The target is a precorrin methylase from Rhodobacterales, or possibly one domain of that enzyme.

Target sequence: MECRKMQVIAGFGFRGSAGLDSLRDALHRTAQSHRLTALATPADKAEAACLRALANDLNLPVIAVTAENLNQPKTASHSPRVQQLRKTGSVAEAAALSAAGTGARLISTRQVSHDRTATCAVAEGGT

The site consists largely of loops, with neighbouring strand and helix residues, and it carries several positive charges. Nothing here is measured in a lab: the structures and the effects of mutations are all computed.

Starting minibinder, 73 residues: MKRKLTKEEKEILKFLYRNKKEIGKLAKGRTPKEAFDAFVDLLVKNLGISLADQPDEFEDYLEEEFKEKIKKQ

Here is the predicted structure of the unmutated complex.
């Protein structure tokens, strides 16, 4: 049986004061930390030391999500109505959905770290 | 802001504009940055909204709006 590659993406939002433990806490609150294939965050945050440290600890790549893709997470549909129904207001959810690809769905809605400096959501998608 | 605000972004700005006395109290004995951080805590407590989950450009806009409001109090 040919192995299907399921993308399971942890998307992150975080403030400048967030540390590695902030991201770890938000991720663990999703209950999805054991099946990830990549981390995702907005492109302007992809170089953050705390996120790079988490990616290194998990041995996962970081997907930088452009501002265009963050505001309009990719769907299987060109319909603006479908895209507007997927507006979440959550950076973490938008990053996860965008990085997970066409047909992505959330398997964890956003979770907030105890110190309130980081959020994480998890999406799975197809390709 | 040049783009359409999300529902959460609108709620945050409404809270800022409608709570002038409470916002003014945050500035007492604090730098503007410290007052803004205390305001962020109020957003979590009153709205359940974390700025960690909002775009940086909105946070920057909100901080400028907040600092202008405490100067005008």
């Amino acid at each position: 049986m040919e192995c299907r590659k399921m993308q399971v993406i942890a998307g992150f939002g975080f403030r400048g004061s967030a540390g590695l433990d902030s991201l770890r806490d938000a991720l663990h609150r999703t209950a999805q930390s054991h099946r990830l294939t990549a981390l995702a965050t907005p492109a302007d945050k992809a170089e953050a030391a705390c996120l790079r440290a988490l990616a290194n600890d998990l041995n996962l790549p970081v997907i930088a999500v452009t501002a265009e893709n963050l505001n309009q997470p990719k769907t299987a549909s060109h319909s603006p109505r479908v895209q507007q129904l997927r507006k979440t207001g959550s950076v973490a959810e938008a990053a996860a959905l965008s990085a997970a690809g066409t047909g992505a769905r959330l398997i964890s809605t956003r979770q907030v770290s105890h110190d309130r400096t980081a959020t994480c959501a998890v999406a799975e998608g197809g390709t | 802001m040049k783009r359409k605000l999300t529902k959460e972004e609108k709620e945050i700005l409404k809270f800022l504009y409608r709570n002038k006395k409470e916002i003014g109290k945050l500035a007492k004995g604090r730098t503007p940055k410290e007052a803004f951080d205390a305001f962020v805590d109020l957003l979590v407590k009153n709205l359940g909204i974390s700025l960690a989950d909002q775009p940086d450009e909105f946070e920057d806009y909100l901080e400028e709006e907040f600092k202008e409001k405490i100067k005008k109090q």

At the outset, the binder's third helix lies against target Arg15 and Arg116. The following loop meets target Phe14, Ser90 to Ala92, Arg110 and Arg116 to Thr119, and the fourth helix begins beside target Asp44 and Lys45. Each design is made from, and compared with, the best one so far, called the incumbent.

What does glutamine in place of Ser50 do in the binder's loop? Predicted affinity decreases sharply. Serine hydrogen-bonds to the backbone of target Arg116, and the longer glutamine may be unable to do so, but the variant cannot be placed reliably on the target. The starting design remains the incumbent.

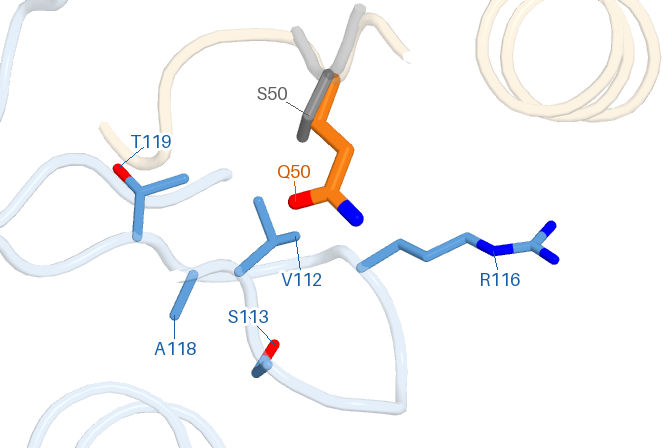
Glutamine (orange) in place of Ser50 (gray), overlaid on the earlier pose, with target residues including Val112 and Arg116 in blue. Dashes in these pictures mark polar contacts in a single prediction; the text goes by what most predictions agree on, which may be fewer bonds.

How does aspartate in place of the binder's Lys45 fare? It is expected to help. The lysine, on the third helix, has no lasting partner on the target, whereas aspartate forms a salt bridge with target Arg116, so the gain probably comes from matching charges. Binder Ser50 also settles against target Val112, and binder Leu51 against target Arg15. This design becomes the incumbent.

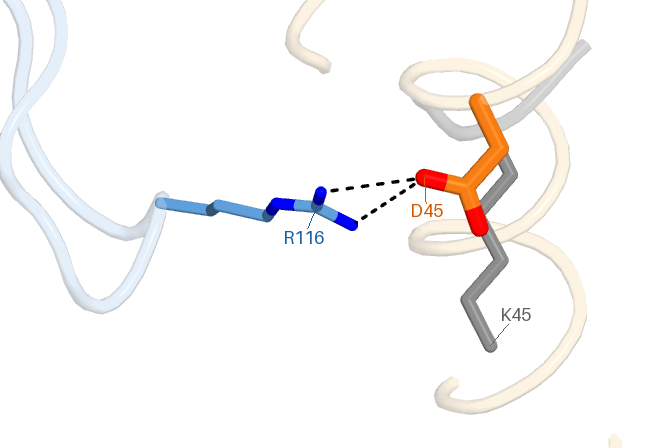
Aspartate in place of binder Lys45, with target Arg116.

What about arginine in place of Tyr17, in the binder's first helix? Predicted affinity is essentially unchanged. Neither side chain keeps up a contact with the target, and the mutation is not retained.

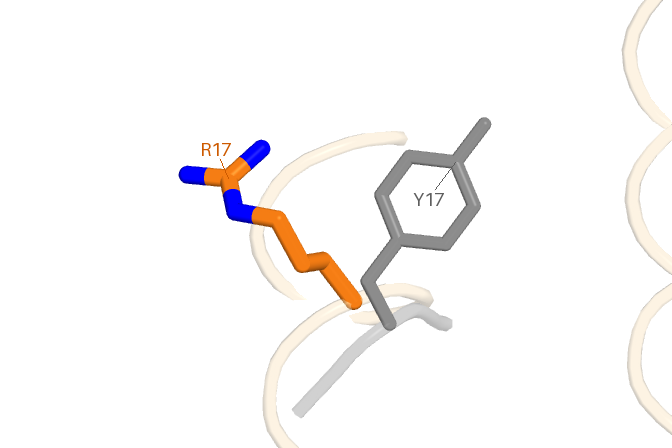
Arginine in place of Tyr17, with no target residue near enough to show.

What follows from aspartate in place of Val44, tyrosine in place of Leu51 and glutamine in place of Asp53? The combination is expected to hurt badly and is dropped, having no dependable modelled pose. In the incumbent, Val44 rests on target Arg116 and Leu51 on target Arg15. Binder Asp53 pairs with target Arg110 and hydrogen-bonds to target Ser90, Thr119 and the backbone of Val91 and Ala92. Removing its charge could be costly, though the three effects cannot be separated.

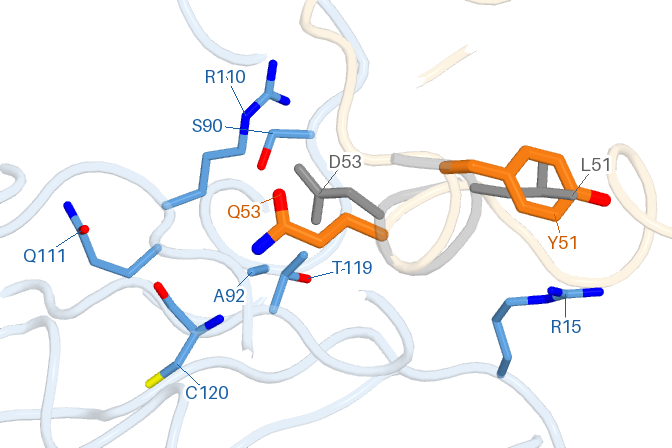
Glutamine in place of Asp53 and tyrosine in place of Leu51, overlaid on the earlier pose near target Arg15, Ser90 and Arg110.

How does serine in place of Asp53 perform? Predicted affinity decreases steeply, so the incumbent stands. The model finds no convincing arrangement of the complex. Serine is short and neutral, and presumably cannot replace both the salt bridge to target Arg110 and the surrounding hydrogen bonds.

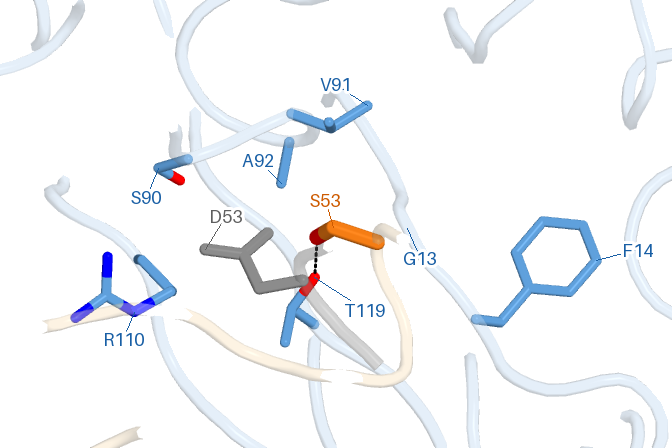
Serine in place of Asp53, among target Ser90, Val91, Ala92, Arg110 and Thr119.

What happens with glutamine in place of Ser50, glutamate in place of Asp53 and serine in place of Pro55? These loop mutations are expected to enhance affinity, and all are carried forward. Glutamate preserves the salt bridge and side-chain hydrogen bonds of aspartate and adds packing against target Val91 and Arg110, though a bond between backbones at Val91 disappears. Gln50 stays against target Val112 without serine's bond to target Arg116. Ser55 gives up proline's contact with target Val91 and only grazes target Asp44 and Lys45.

Elsewhere, the backbone of binder Gln54 now bonds to target Lys45, and binder Glu59 leans on target Arg15 and bonds to the backbone of Gly16. Binder Thr6 and Glu8 lose their contacts. Glutamine at 50, unfavorable alone earlier, is thus tolerated in a different setting.

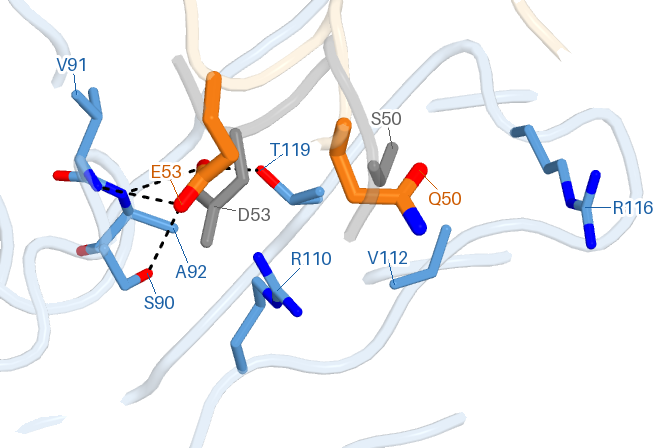
Glutamate in place of Asp53 and glutamine in place of Ser50, with target Ser90, Arg110, Val112, Arg116 and Thr119.

What comes of glutamate in place of Val40, tryptophan in place of Val44 and isoleucine in place of Ala52? They are expected to reduce affinity greatly and are discarded. In the incumbent, Val40 brushes target Arg15 and Val44 lies on target Arg116, while Ala52 fits against target Phe14, Thr117 and Ala118, its backbone bonded to that of Phe14. Larger side chains may crowd this close approach, but there is no trustworthy pose to confirm it.

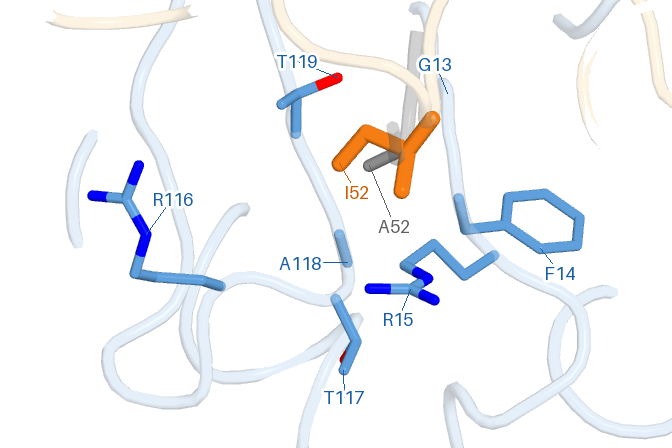
Isoleucine in place of Ala52, near target Phe14, Thr117 and Ala118.

What is the effect of alanine in place of Val44, serine in place of Ala52, threonine in place of Gln54 and methionine in place of Asp56? Predicted affinity decreases by a wide margin, and none is kept. Binder positions 44 and 54 hold their contacts, while Ser52 retains the backbone bond but loses target Thr117. Met56 trades a salt bridge with target Lys45 for packing on target Phe14, Gly16, Asp44 and Lys45, plus a backbone bond to Asp44. These contacts do not readily explain so large a loss.

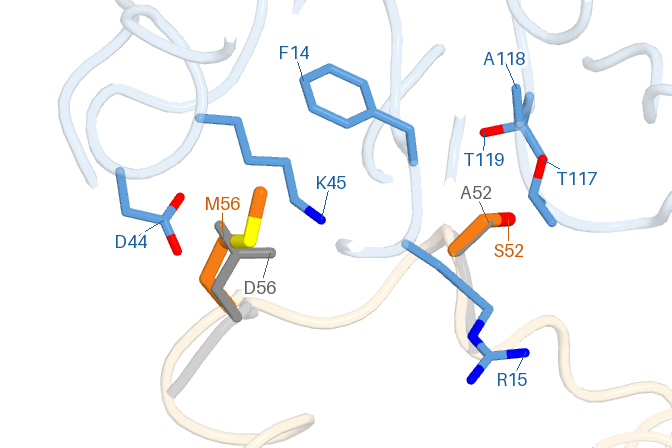
Serine in place of Ala52 and methionine in place of Asp56, with target Phe14, Asp44, Lys45 and Ala118.

How does aspartate in place of Val44 fare alone? It is expected to hurt, so valine stays. Aspartate still lies against target Arg116 and adds a salt bridge to it, while binder Asp41 and Gln50 gain contacts too. The contacts leave the loss unexplained, a reminder that an extra salt bridge guarantees nothing.

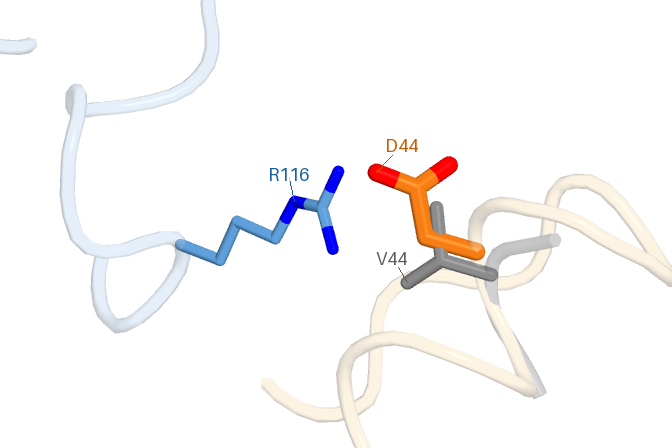
Aspartate in place of binder Val44, beside target Arg116.

What does asparagine in place of Asp56 do at the start of the fourth helix? Predicted affinity increases, making this the incumbent. The salt bridge to target Lys45 becomes a hydrogen bond, and new hydrogen bonds involving the backbone link the residue to target Asp44. A neutral amide probably sits more comfortably beside that acid than another negative charge does.

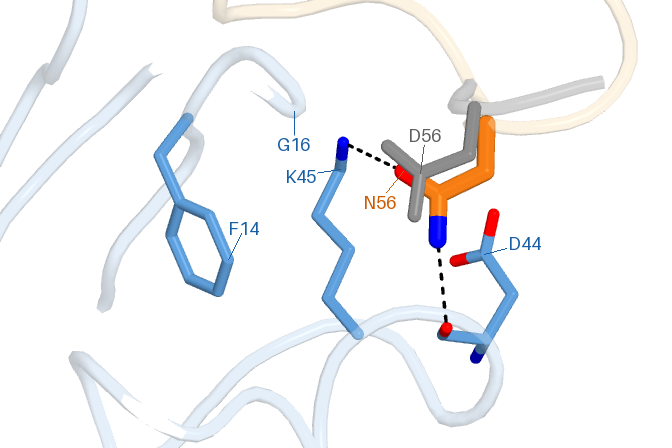
Asparagine in place of Asp56, with target Phe14, Gly16, Asp44 and Lys45.

What about glutamine in place of Glu11, alanine in place of Val40 and lysine in place of Glu59? This set is expected to hurt severely, yields no reliable pose and is set aside. In the incumbent, Glu11 has no persistent contact and Val40 only a glancing one, but Glu59 forms a salt bridge with target Arg15 and bonds to the backbone of Gly16. Putting a positive charge beside that arginine is a plausible cause, though it is not tested alone.

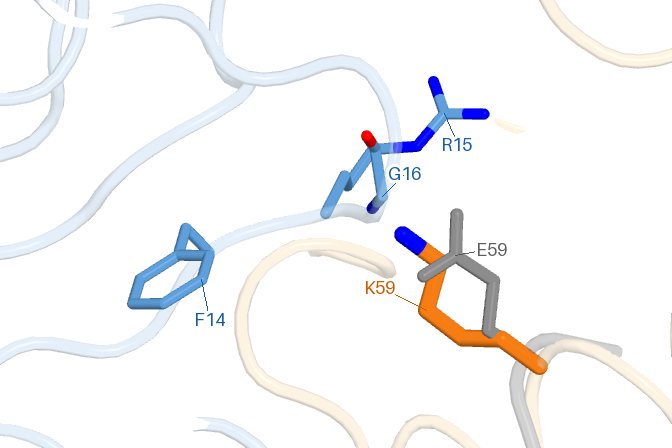
Lysine in place of Glu59, overlaid on the earlier pose by target Phe14, Arg15 and Gly16.

What results from glutamine in place of Glu8, valine in place of Asp45 and tryptophan in place of Gln54? There is a large decrease in predicted affinity, and the incumbent holds. Binder Glu8 has no steady contact to lose, but valine cannot keep Asp45's salt bridge with target Arg116. Bulky tryptophan might also disturb the loop where Gln54's backbone bonds to target Lys45. With the pose uncertain, either could be responsible.

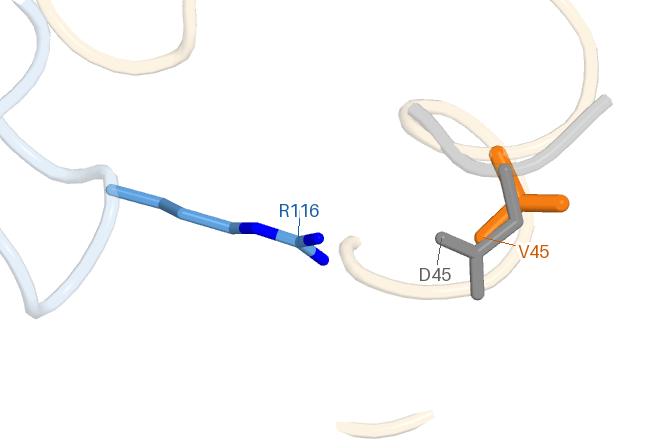
Valine in place of binder Asp45, overlaid on the earlier pose next to target Arg116.

What does aspartate in place of Glu53, a return to the starting residue, do now? It is expected to reduce affinity substantially, so glutamate remains. The shorter acid keeps the salt bridge to target Arg110 and the bond to Thr119, but loses the hydrogen bonds to target Ser90 and the backbone of Val91 and Ala92. Aspartate makes those bonds in the starting design, which suggests that the altered loop needs glutamate's longer reach.

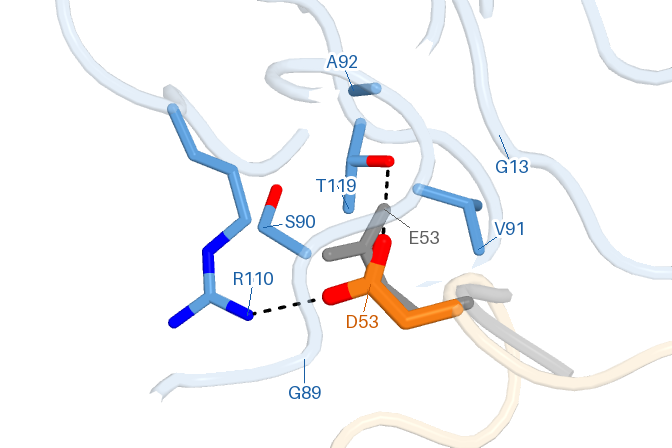
Aspartate in place of Glu53, with target Ser90, Val91, Ala92, Arg110 and Thr119.

How does a design fare with alanine in place of Val40, isoleucine in place of Leu43, aspartate in place of Val44 and valine in place of Leu51? Predicted affinity increases, and it takes over as the incumbent. Ala40 sits more snugly on target Arg15, Val51 keeps leucine's contact there, and position 43 still makes no steady contact. Binder Asp44 replaces packing against target Arg116 with a salt bridge.

Binder Asp37 gains hydrogen bonds to target Arg15 and Ser17, and binder Asp41 switches its salt bridge from target Arg116 to Arg15. Meanwhile Glu59 loses its salt bridge to target Arg15, and Ala52 its contact with target Thr117. Smaller side chains may let the helix settle differently, but no single mutation can take the credit, and aspartate at 44 is unfavorable in its earlier test alone.

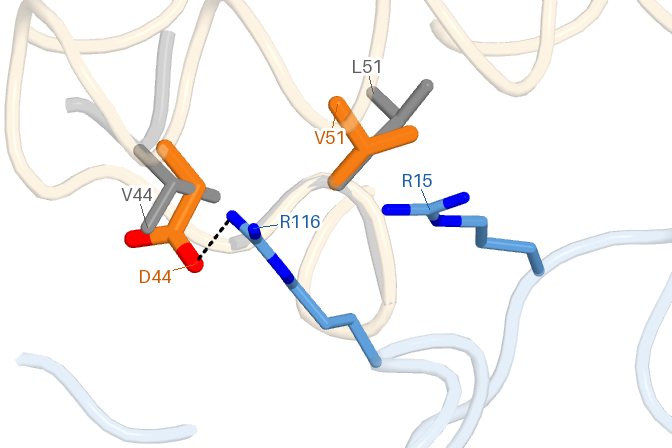
Aspartate in place of Val44 and valine in place of Leu51, with target Arg15 and Arg116.

What follows from isoleucine in place of Gly24, glutamate in place of Asp45 and leucine in place of Val51? Together they are expected to hurt, and are not adopted. Position 24, in the second helix, has no stable target contact either way. Glu45 still pairs with target Arg116, and Leu51 still touches target Arg15. Binder Asp41 and Glu59 regain their former salt bridges, but Asp37 loses its new hydrogen bonds and Ala40 its packing on target Arg15. The longer side chains may undo the helix's closer fit.

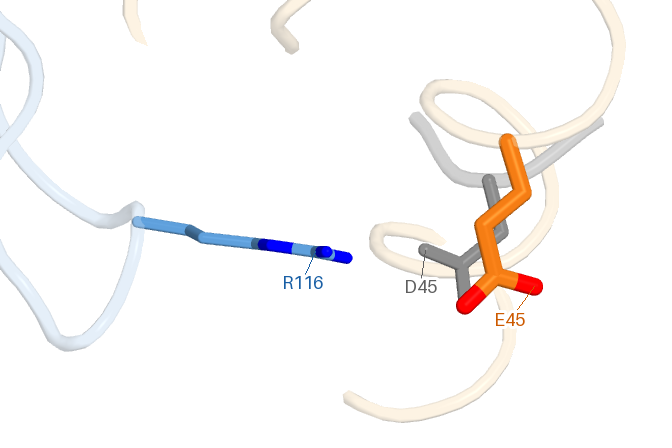
Glutamate in place of binder Asp45, with target Arg116.

What happens with aspartate in place of Glu8, arginine in place of Glu53, methionine in place of Gln54 and glutamine in place of Asn56? Predicted affinity decreases drastically, no credible pose emerges, and the incumbent stays. Arginine would bring a positive charge to where Glu53 pairs with target Arg110, making it the likeliest cause. The mutations at 54 and 56 may also upset bonds to target Lys45 and Asp44, whereas Glu8 has no regular partner.

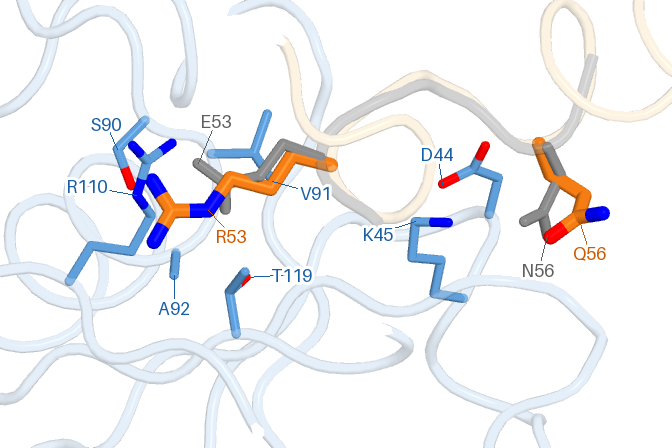
Arginine in place of Glu53 and glutamine in place of Asn56, overlaid on the earlier pose near target Asp44, Lys45, Ser90 and Arg110.

The best design overall is the one that adds Ala40, Ile43, Asp44 and Val51 to the previously retained Asp45, Gln50, Glu53, Ser55 and Asn56. Its predicted affinity is far above that of the start, and its interface is modelled with confidence.

Final sequence: MKRKLTKEEKEILKFLYRNKKEIGKLAKGRTPKEAFDAFADLIDDNLGIQVAEQSNEFEDYLEEEFKEKIKKQ

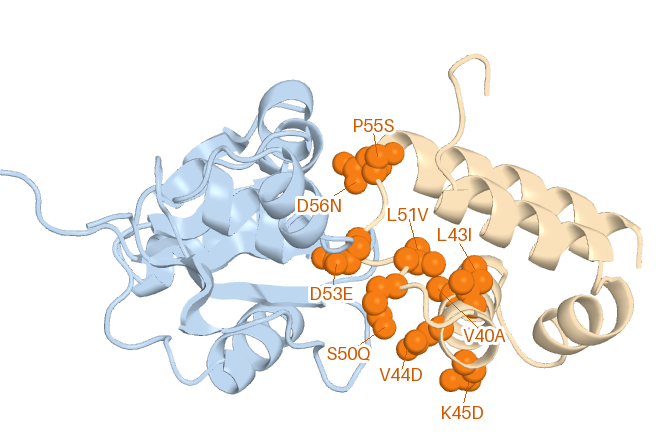
The final complex, with the target pale blue, the binder pale orange and side chains that differ from the start as orange spheres.

Against this target, the predictions favor an acidic face on the binder's third helix, with Asp37 and Asp41 pairing with target Arg15, and binder Asp44 and Asp45 with target Arg116. Aspartate at 44 appears in an improved design only alongside Ala40, Ile43 and Val51. In the binder's loop, they favor a small Ala52 against target Phe14 and, most clearly, an acid at 53 that reaches target Arg110, Ser90, Thr119 and the backbone of Val91 and Ala92. In the final loop, that acid is glutamate. On the fourth helix, neutral, polar Asn56 suits target Asp44 and Lys45, while Glu59 lies against target Arg15 and Gly16.

The predictions argue against removing the charge at binder position 53 or shortening its side chain in the final loop. On the weaker evidence of combined mutations, they also disfavor positive residues at 53 or 59, loss of the acid at 45, and bulky side chains at 44, 51, 52 or 54.